User: The target is a four helix bundle protein from Clostridiaceae, possibly just one domain of it: MVIEKRVTDFDSLFPEDVNQYYDIANKFLNLSTEDHLTAFQISKKAWVLSDRWANIAANAGKLALKEKFNKTDLKDYCYRKYRQMQYIHEFTRMLWNKGEQESREKRIGM

The starting binder is a nanobody: QVQLVESGGGLVQAGGSLRLSCAASGITSSINIMGWYRQAPGKERELVAGIETRSGFTYYADSVKGRFTISRDNAKNTVYLQMNSLKPEDTAVYYCAAKNRRDMVYKYWGQGTQVTVSS

Predicted structure:
């Protein structure tokens, strides 16, 4: 039986987006929970990249025809990347919000 | 089901200002992300600005930072885009869009409003 190799290395199709993913992920993994400015910046970048994955999925049919791969596989790949970026965005947004609340409480609590 | 209606587009000279409005109506309780996209002829639609409806967290494309401001009036379910220091490159159809964060694809779109910036 010959196992036919299918295209599953979508990372190679989107090298700039994948590089941004690794940059965001590495900054997130090294983020101090008290570094609220960096959390804010990570949150913005993660939102943008999640939107980029959504746009790629919306054009999956055209790209699938050009690159001869399964468009459902590309959409599933994009959904996974989207969810990962949305998780990072939501977590870092909560860190930013918590930092703003703590700063406000320190100024009020005398 | 949600309907989005944009207004405020028009013709303006470079350096001028416009304020776009997007009124949301219908069942809006599941909407927690709203944003402005724009599309110039022959180009892909791009995210311009976005807002989380409860927290007020905002995002801006690099090309509009410092010039555009997104805001929200929770009482009216309305999102605004204040556009200052307009450039000819800002010429596009501007679309309001809305979704729940759980959905990757924006489910609701307005019909678009034309913004034309002349030299």
């Amino acid at each position: 039986m010959v196992i036919e190799k299918r295209v599953t290395d979508f990372d190679s199709l989107f090298p700039e987006d994948v590089n941004q993913y690794y940059d965001i992920a590495n900054k997130f993994l090294n983020l101090s929970t008290e570094d609220h400015l960096t959390a804010f910046q990570i949150s913005k970048k993660a939102w943008v990249l999640s939107d980029r994955w959504a746009n790629i999925a919306a054009n999956a049919g055209k790209l699938a025809l050009k690159e001869k791969f399964n468009k459902t596989d590309l959409k599933d790949y994009c959904y996974r990347k989207y969810r990962q970026m949305q998780y990072i965005h939501e977590f870092t947004r909560m860190l930013w919000n918590k930092g703003e609340q703590e700063s406000r409480e320190k100024r009020i609590g005398m | 089901q949600v309907q989005l209606v944009e207004s405020g587009g028009g013709l303006v000279q470079a350096g001028g200002s416009l304020r776009l409005s997007c009124a949301a109506s219908g069942i809006t309780s599941s909407i927690n992300i709203m944003g402005w996209y724009r599309q110039a002829p022959g180009k892909e639609r791009e995210l311009v600005a976005g807002i989380e409806t409860r927290s007020g967290f905002t995002y801006y494309a690099d090309s509009v930072k410092g010039r555009f401001t997104i805001s929200r009036d929770n009482a009216k379910n309305t999102v605004y885009l204040q556009m200052n220091s307009l450039k000819p490159e800002d010429t596009a159809v501007y679309y309001c869009a809305a979704k729940n964060r759980r959905d990757m694809v924006y489910k609701y779109w307005g019909q678009g409003t034309q913004v034309t910036v002349s030299s």

How does it sit on the target?

Advisor: The prediction cannot place it reliably. All structures and binding effects here come from computation, not experiment. Residues are numbered sequentially along each chain, without an antibody numbering scheme.

User: What do the binder mutations S55A and T58V do?

Advisor: The design is predicted to bind more weakly. Both remove a CDR2 hydroxyl, but neither version has a dependable pose, so no contact explains the drop. The start remains the working design.

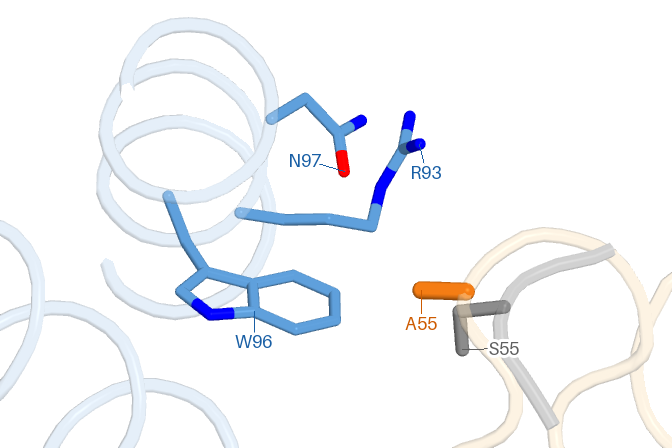
S55A near target Arg93, Trp96 and Asn97, with the old binder overlaid on the new pose; old side chains are gray, new ones orange and target residues blue. These views use one predicted model apiece and draw its polar contacts as dashes; the text counts only contacts that most of the models share.

User: And S55A with Y59L and R102S?

Advisor: Predicted affinity falls. CDR2 loses a hydroxyl and an aromatic ring, and CDR3 a positive charge. The binder's placement stays uncertain, leaving the cause open, and the mutations are dropped.

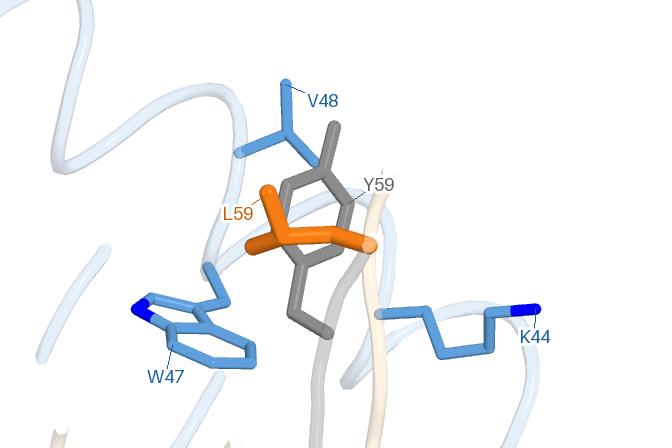
Y59L with target Lys44, Trp47 and Val48.

User: What about G50L and D103N?

Advisor: This is a poorer predicted binder. It adds bulk in CDR2 and neutralizes an acid in CDR3, with no trustworthy interface to interpret. Neither is kept.

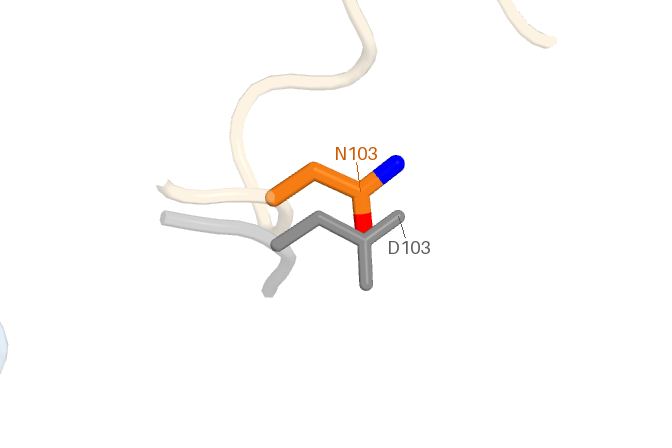
D103N, with no target residue near enough to draw.

User: How do F57Y and D103Q fare?

Advisor: They are predicted to destabilize the complex. The CDR2 ring gains a hydroxyl and the CDR3 acid becomes an amide, but the pose is again unresolved. The start stands.

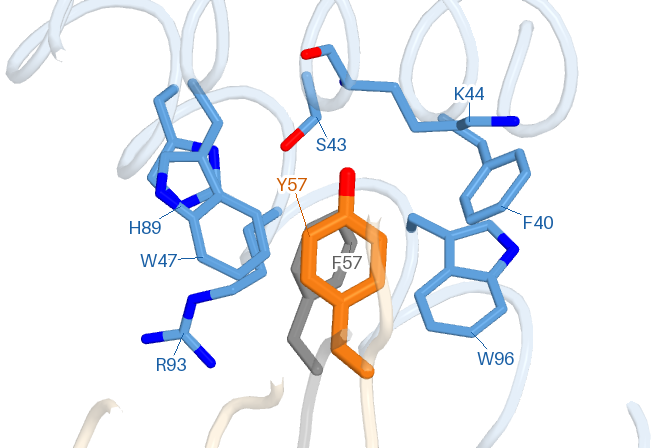
F57Y among target Phe40, Lys44, Trp47, Arg93 and Trp96.

User: What happens with T58V, K99N and D103E?

Advisor: Predicted affinity falls, so they are discarded. CDR2 loses a hydroxyl, while CDR3 loses a positive charge and gets a longer acid. There are no reliable contacts to say which matters.

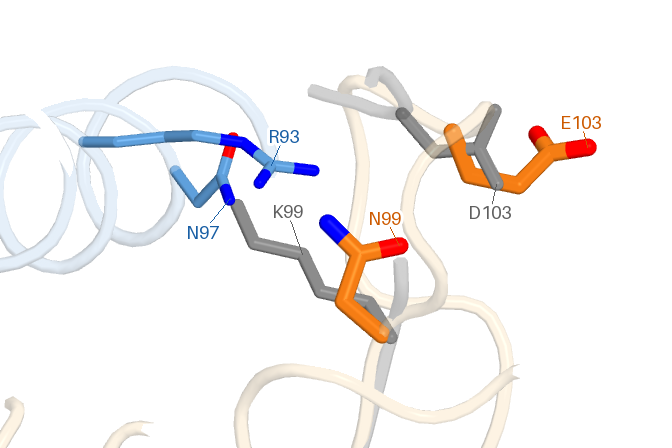
K99N and D103E with target Arg93 and Asn97, the old binder overlaid on the new pose.

User: And G50E, I51L and D103Y?

Advisor: Predicted affinity is about the same. CDR2 gains an acid and a differently branched side chain, and CDR3 trades an acid for a ring, yet no clear pose emerges. The working design is unchanged.

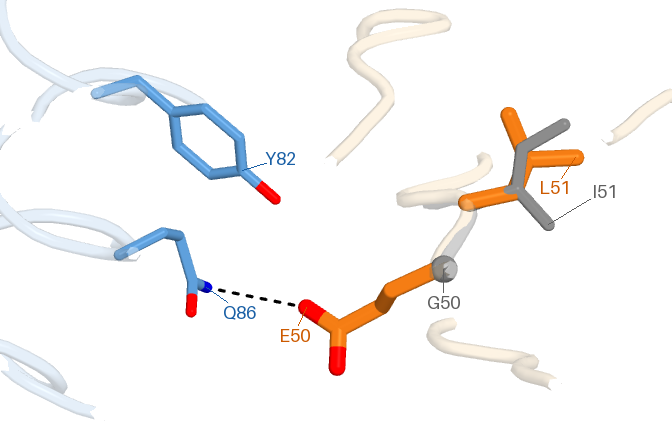
G50E and I51L with target Tyr82 and Gln86, the old binder overlaid on the new pose.

User: What do Y59I and V105L do?

Advisor: The design is predicted to bind far more tightly, and it now has a well-defined pose on the target's helices. In CDR2, Ile59 rests against target Lys44, Trp47 and Val48. In CDR3, Leu105 covers target Ala54 and Ala58. Alanines leave room on a helix surface, which leucine may fill better than the shorter valine. This round cannot divide the credit, and both mutations enter the working design.

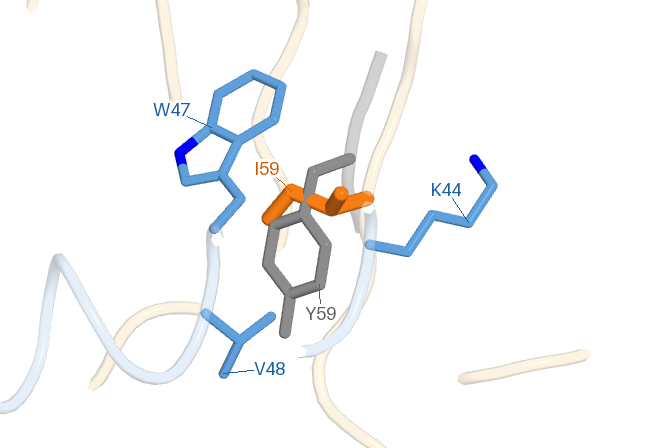
Y59I with target Lys44, Trp47 and Val48.

User: From there, what about F57W and M104L?

Advisor: Predicted affinity falls sharply, and the pose becomes uncertain. In the working design, Phe57 of CDR2 lies against target Phe40, Lys44, Trp47 and Arg93, and Met104 of CDR3 against target Ala54, Ala57, Tyr79 and Tyr82. Tryptophan may be too large for the first patch, or branched leucine may fit the second less well than flexible methionine. Both are rejected.

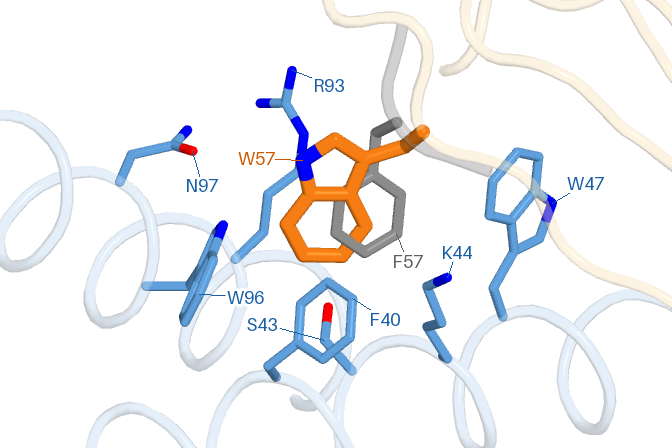
F57W among target Phe40, Lys44, Trp47, Arg93 and Trp96.

User: How about G50Y with M104V?

Advisor: This is a much poorer predicted binder and is not kept. The pose shifts. Gly50 only grazes target Trp47, whereas Tyr50 presses on it and forms a hydrogen bond. Val104 keeps target Ala54, Tyr79 and Tyr82 but loses Ala57.

Binder Leu47 moves from target Asp51 to Trp47, and binder Lys99 gains a hydrogen bond to target Tyr82. However, binder Ile33 and Glu52 come off Trp47, and binder Lys65 approaches the similarly charged target Lys44. The new contacts apparently do not repay the disruption.

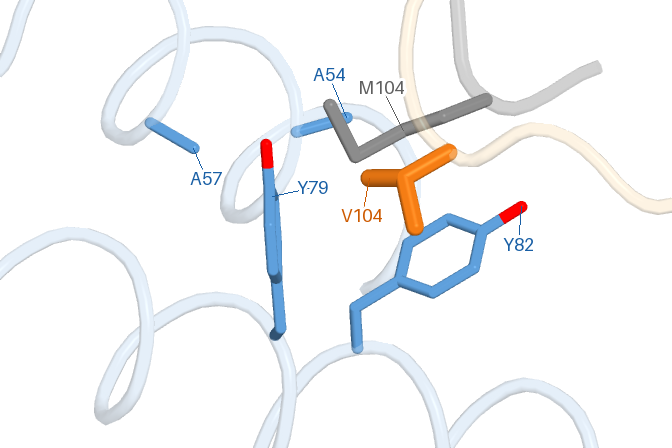
M104V with target Ala54, Ala57, Tyr79 and Tyr82.

User: And I51V with R101M?

Advisor: They are predicted to destabilize the complex, so the working design stays. Position 51 in CDR2 just brushes target Trp47 either way, and position 101 in CDR3 trades a glancing contact with target Glu90 for one with Gln86. Binder Glu52 even gains a hydrogen bond to target His89, and binder Phe57 adds target Ser43 and Trp96. These contacts do not explain the loss.

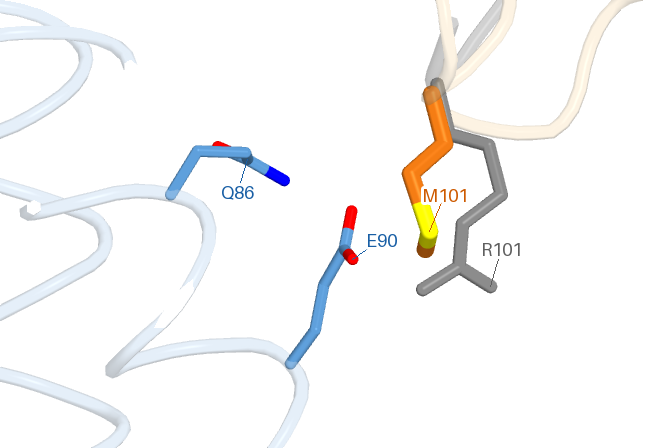
R101M with target Gln86 and Glu90.

User: What comes of F57V, I59T and Y106R?

Advisor: The design is predicted to bind much more weakly, with no dependable pose. Valine removes the ring lying between target Phe40 and Trp47, threonine makes the contact with target Val48 smaller and more polar, and arginine adds charge where CDR3's Tyr106 skims target Trp47 and Asp51. Lost nonpolar packing is a plausible cause. None carries forward.

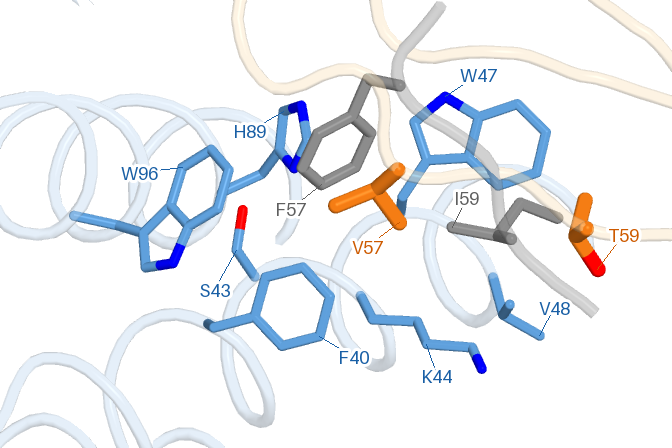
F57V and I59T with target Phe40, Lys44, Trp47, Val48 and Trp96.

User: What about I59Y, M104F and L105V?

Advisor: Predicted affinity falls steeply, and the binder can no longer be placed with confidence. This undoes both accepted mutations and puts a rigid ring where Met104 fits against target Ala54, Ala57, Tyr79 and Tyr82. It is simply the start plus M104F, so phenylalanine there does not make up for the reversions. The set is dropped.

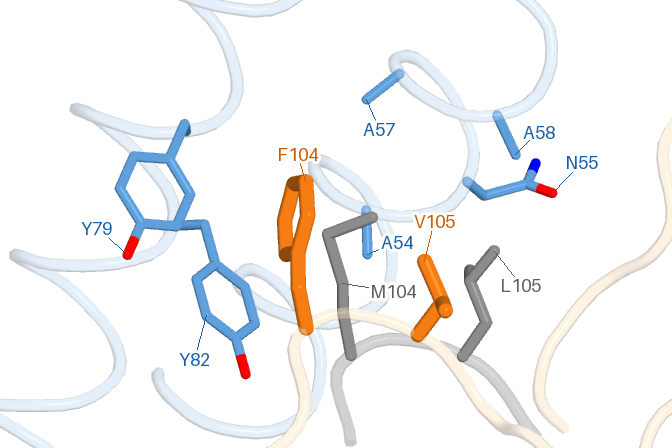
M104F and L105V with target Ala54, Asn55, Ala57, Ala58, Tyr79 and Tyr82.

User: And G50L, S55A and F57Y?

Advisor: They are predicted to destabilize the complex greatly and are discarded. The pose is unresolved. Leucine might crowd target Trp47 beside Gly50, alanine cannot make Ser55's hydrogen bond to target Arg93, and tyrosine adds a hydroxyl to the packed Phe57 ring. Their effects cannot be separated here.

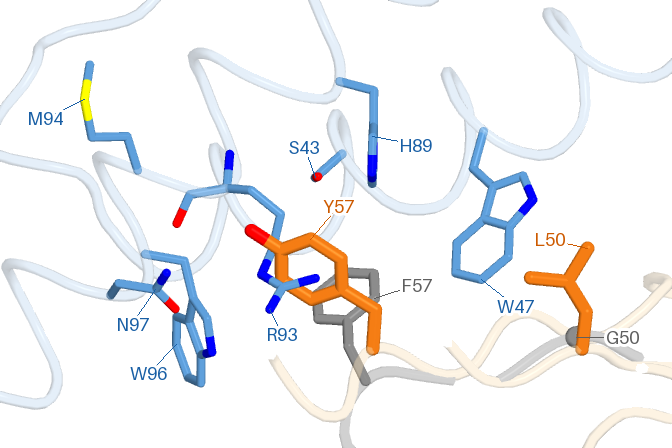
F57Y and G50L near target Trp47, His89, Arg93 and Trp96, the variant overlaid on the earlier pose.

User: How do I59Y, R102S and Y106F fare?

Advisor: Predicted affinity rises, and all three join the working design. Tyr59 keeps target Lys44 and Trp47 and exchanges Val48 for His89. Phe106 packs against Trp47, which the tyrosine only skimmed, perhaps because a ring without a hydroxyl is easier to bury. Position 102 has no stable target contact before or after.

Binder Leu47 also gains Trp47, binder Phe57 moves from Trp47 to target Trp96, and binder Asp62 forms a salt bridge with target Lys45. Binder Glu52 leaves Trp47, and binder Ser55 loses its hydrogen bond to target Arg93. No single mutation can be credited, but with the original Tyr59 back and the pose intact, Leu105 looks like the likelier source of the earlier gain.

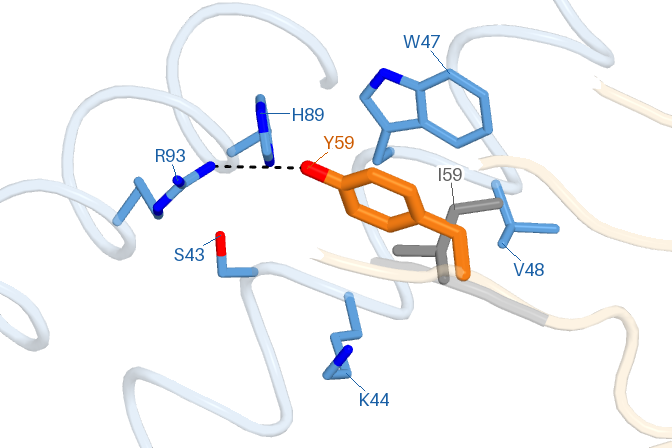
I59Y with target Lys44, Trp47, Val48 and His89.

User: What do G50D, F57I and Y59A do?

Advisor: The result is a far poorer predicted binder with no clear pose. It places a charge beside target Trp47 and removes two rings: Phe57, against target Phe40, Lys44, Arg93 and Trp96, and Tyr59, against Lys44, Trp47 and His89. The smaller side chains probably cover too little of this surface. They are not adopted.

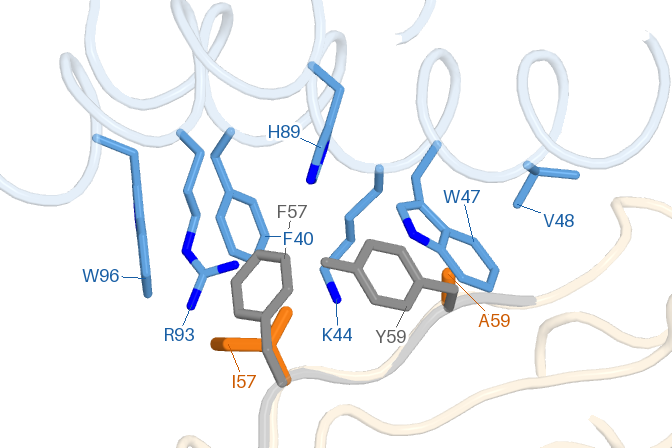
F57I and Y59A near target Phe40, Lys44, Trp47, His89 and Trp96, the variant overlaid on the earlier pose.

User: And Y59L with L105Q?

Advisor: Predicted affinity falls a long way, and the placement turns unreliable. Leucine replaces the ring against target Trp47 and His89, while glutamine brings a polar amide to where Leu105 covers target Ala54, Asn55 and Ala58. Either could weaken the packing, and both are dropped.

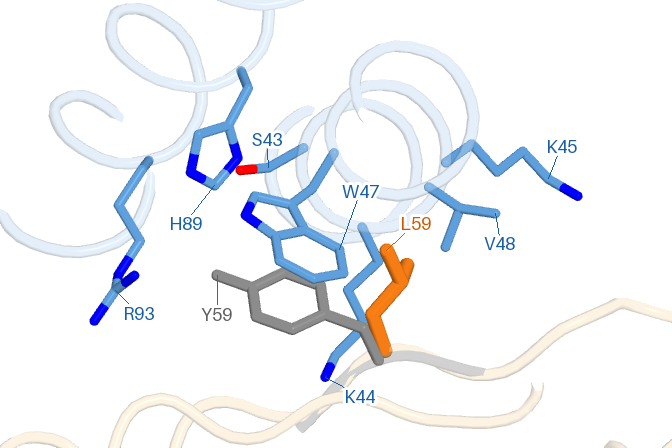
Y59L near target Lys44, Trp47, Val48 and His89, the variant overlaid on the earlier pose.

User: What about S55R and L105V?

Advisor: The design is predicted to bind far more weakly and loses its defined pose. Ser55 lies at the edge of target Arg93, where another arginine could be repelled. Valine may fall short of the target alanines that Leu105 reaches, as it may in the start. The working design stays.

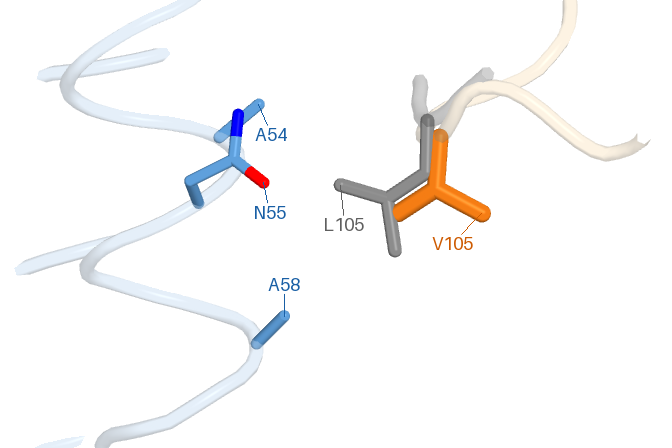
L105V with target Ala54, Asn55 and Ala58, the variant overlaid on the earlier pose.

User: How do Y59I and L105Q fare?

Advisor: They are predicted to destabilize the complex greatly and are rejected. Ile59 keeps target Lys44 and Trp47, trading His89 for Val48. Gln105 hydrogen-bonds to the backbone of target Ala54 but gives up leucine's packing on Ala54, Asn55 and Ala58. Binder Glu52 gains contacts with target Trp47, His89 and Arg93, while binder Leu47 loses Trp47. Since Ile59 serves well in an earlier working design, glutamine is the stronger suspect: one hydrogen bond seems a poor substitute for nonpolar cover.

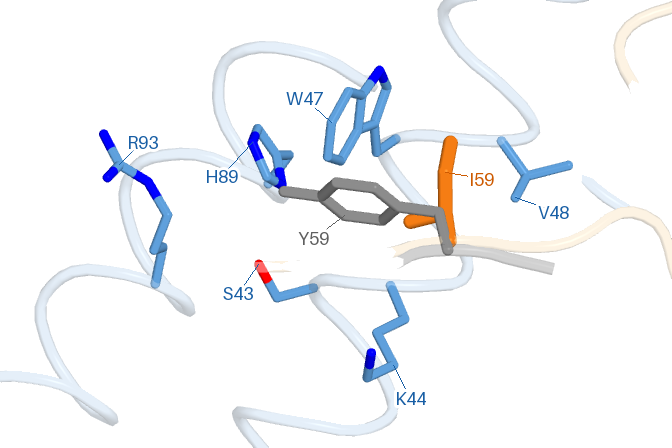
Y59I with target Lys44, Trp47, Val48 and His89.

User: And F57Y with T58S?

Advisor: Predicted affinity is essentially unchanged, as is the working design. Tyr57 meets the same target residues as phenylalanine: Phe40, Lys44, Arg93 and Trp96. Ser58 preserves the hydrogen bond to Lys44, which uses the binder's backbone and so need not depend on threonine. Binder Arg101 no longer sits close to the positive target Arg93, with no evident net benefit.

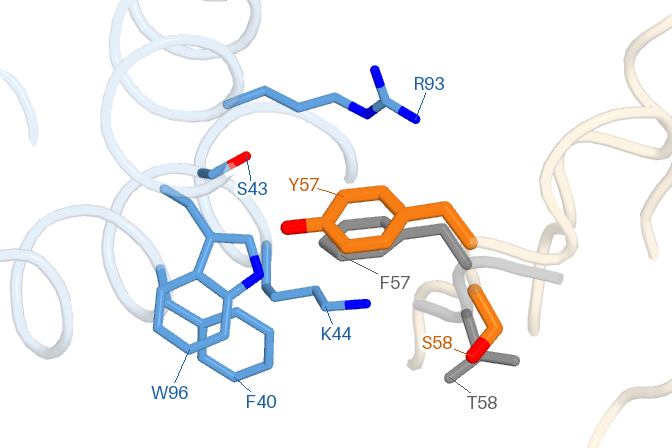
F57Y and T58S with target Phe40, Lys44, Arg93 and Trp96.

User: Which design is best overall?

Advisor: The one carrying R102S, V105L and Y106F relative to the start: QVQLVESGGGLVQAGGSLRLSCAASGITSSINIMGWYRQAPGKERELVAGIETRSGFTYYADSVKGRFTISRDNAKNTVYLQMNSLKPEDTAVYYCAAKNRSDMLFKYWGQGTQVTVSS

It is predicted to bind far more tightly than the start, through a confidently modelled interface.

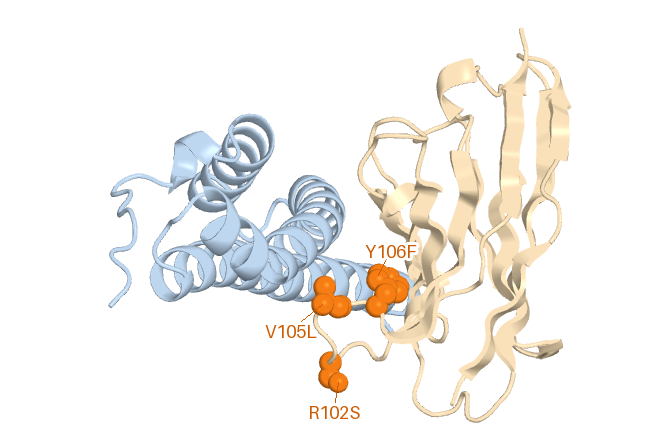
The whole final complex, with the target pale blue, the binder pale orange and side chains that differ from the start as orange spheres.

User: What does this target want from a binder?

Advisor: The predictions favor nonpolar cover across its helices. Target Trp47 is the hub, contacted by binder Ile33, Leu47, Tyr59 and Phe106. Position 59 can be tyrosine or isoleucine, and position 57 suits phenylalanine or tyrosine against target Phe40, Lys44, Arg93 and Trp96. In CDR3, the predictions favor flexible Met104 against target Ala54, Tyr79 and Tyr82, and Leu105 over target Ala54, Asn55 and Ala58.

Polar contacts surround this packing. Binder Glu44, Glu52 and Asp62 form salt bridges with target Arg52, Arg93 and Lys45, respectively. Binder Tyr37 hydrogen-bonds to target Asp51, and the backbone at binder position 58 to target Lys44.

The predictions disfavor designs with a shorter or polar residue at binder position 105, a replaced Met104, tryptophan or an aliphatic residue at 57, a larger residue in place of Gly50, or arginine at 55. All of these come in combination with other mutations, so each is an inference about its position.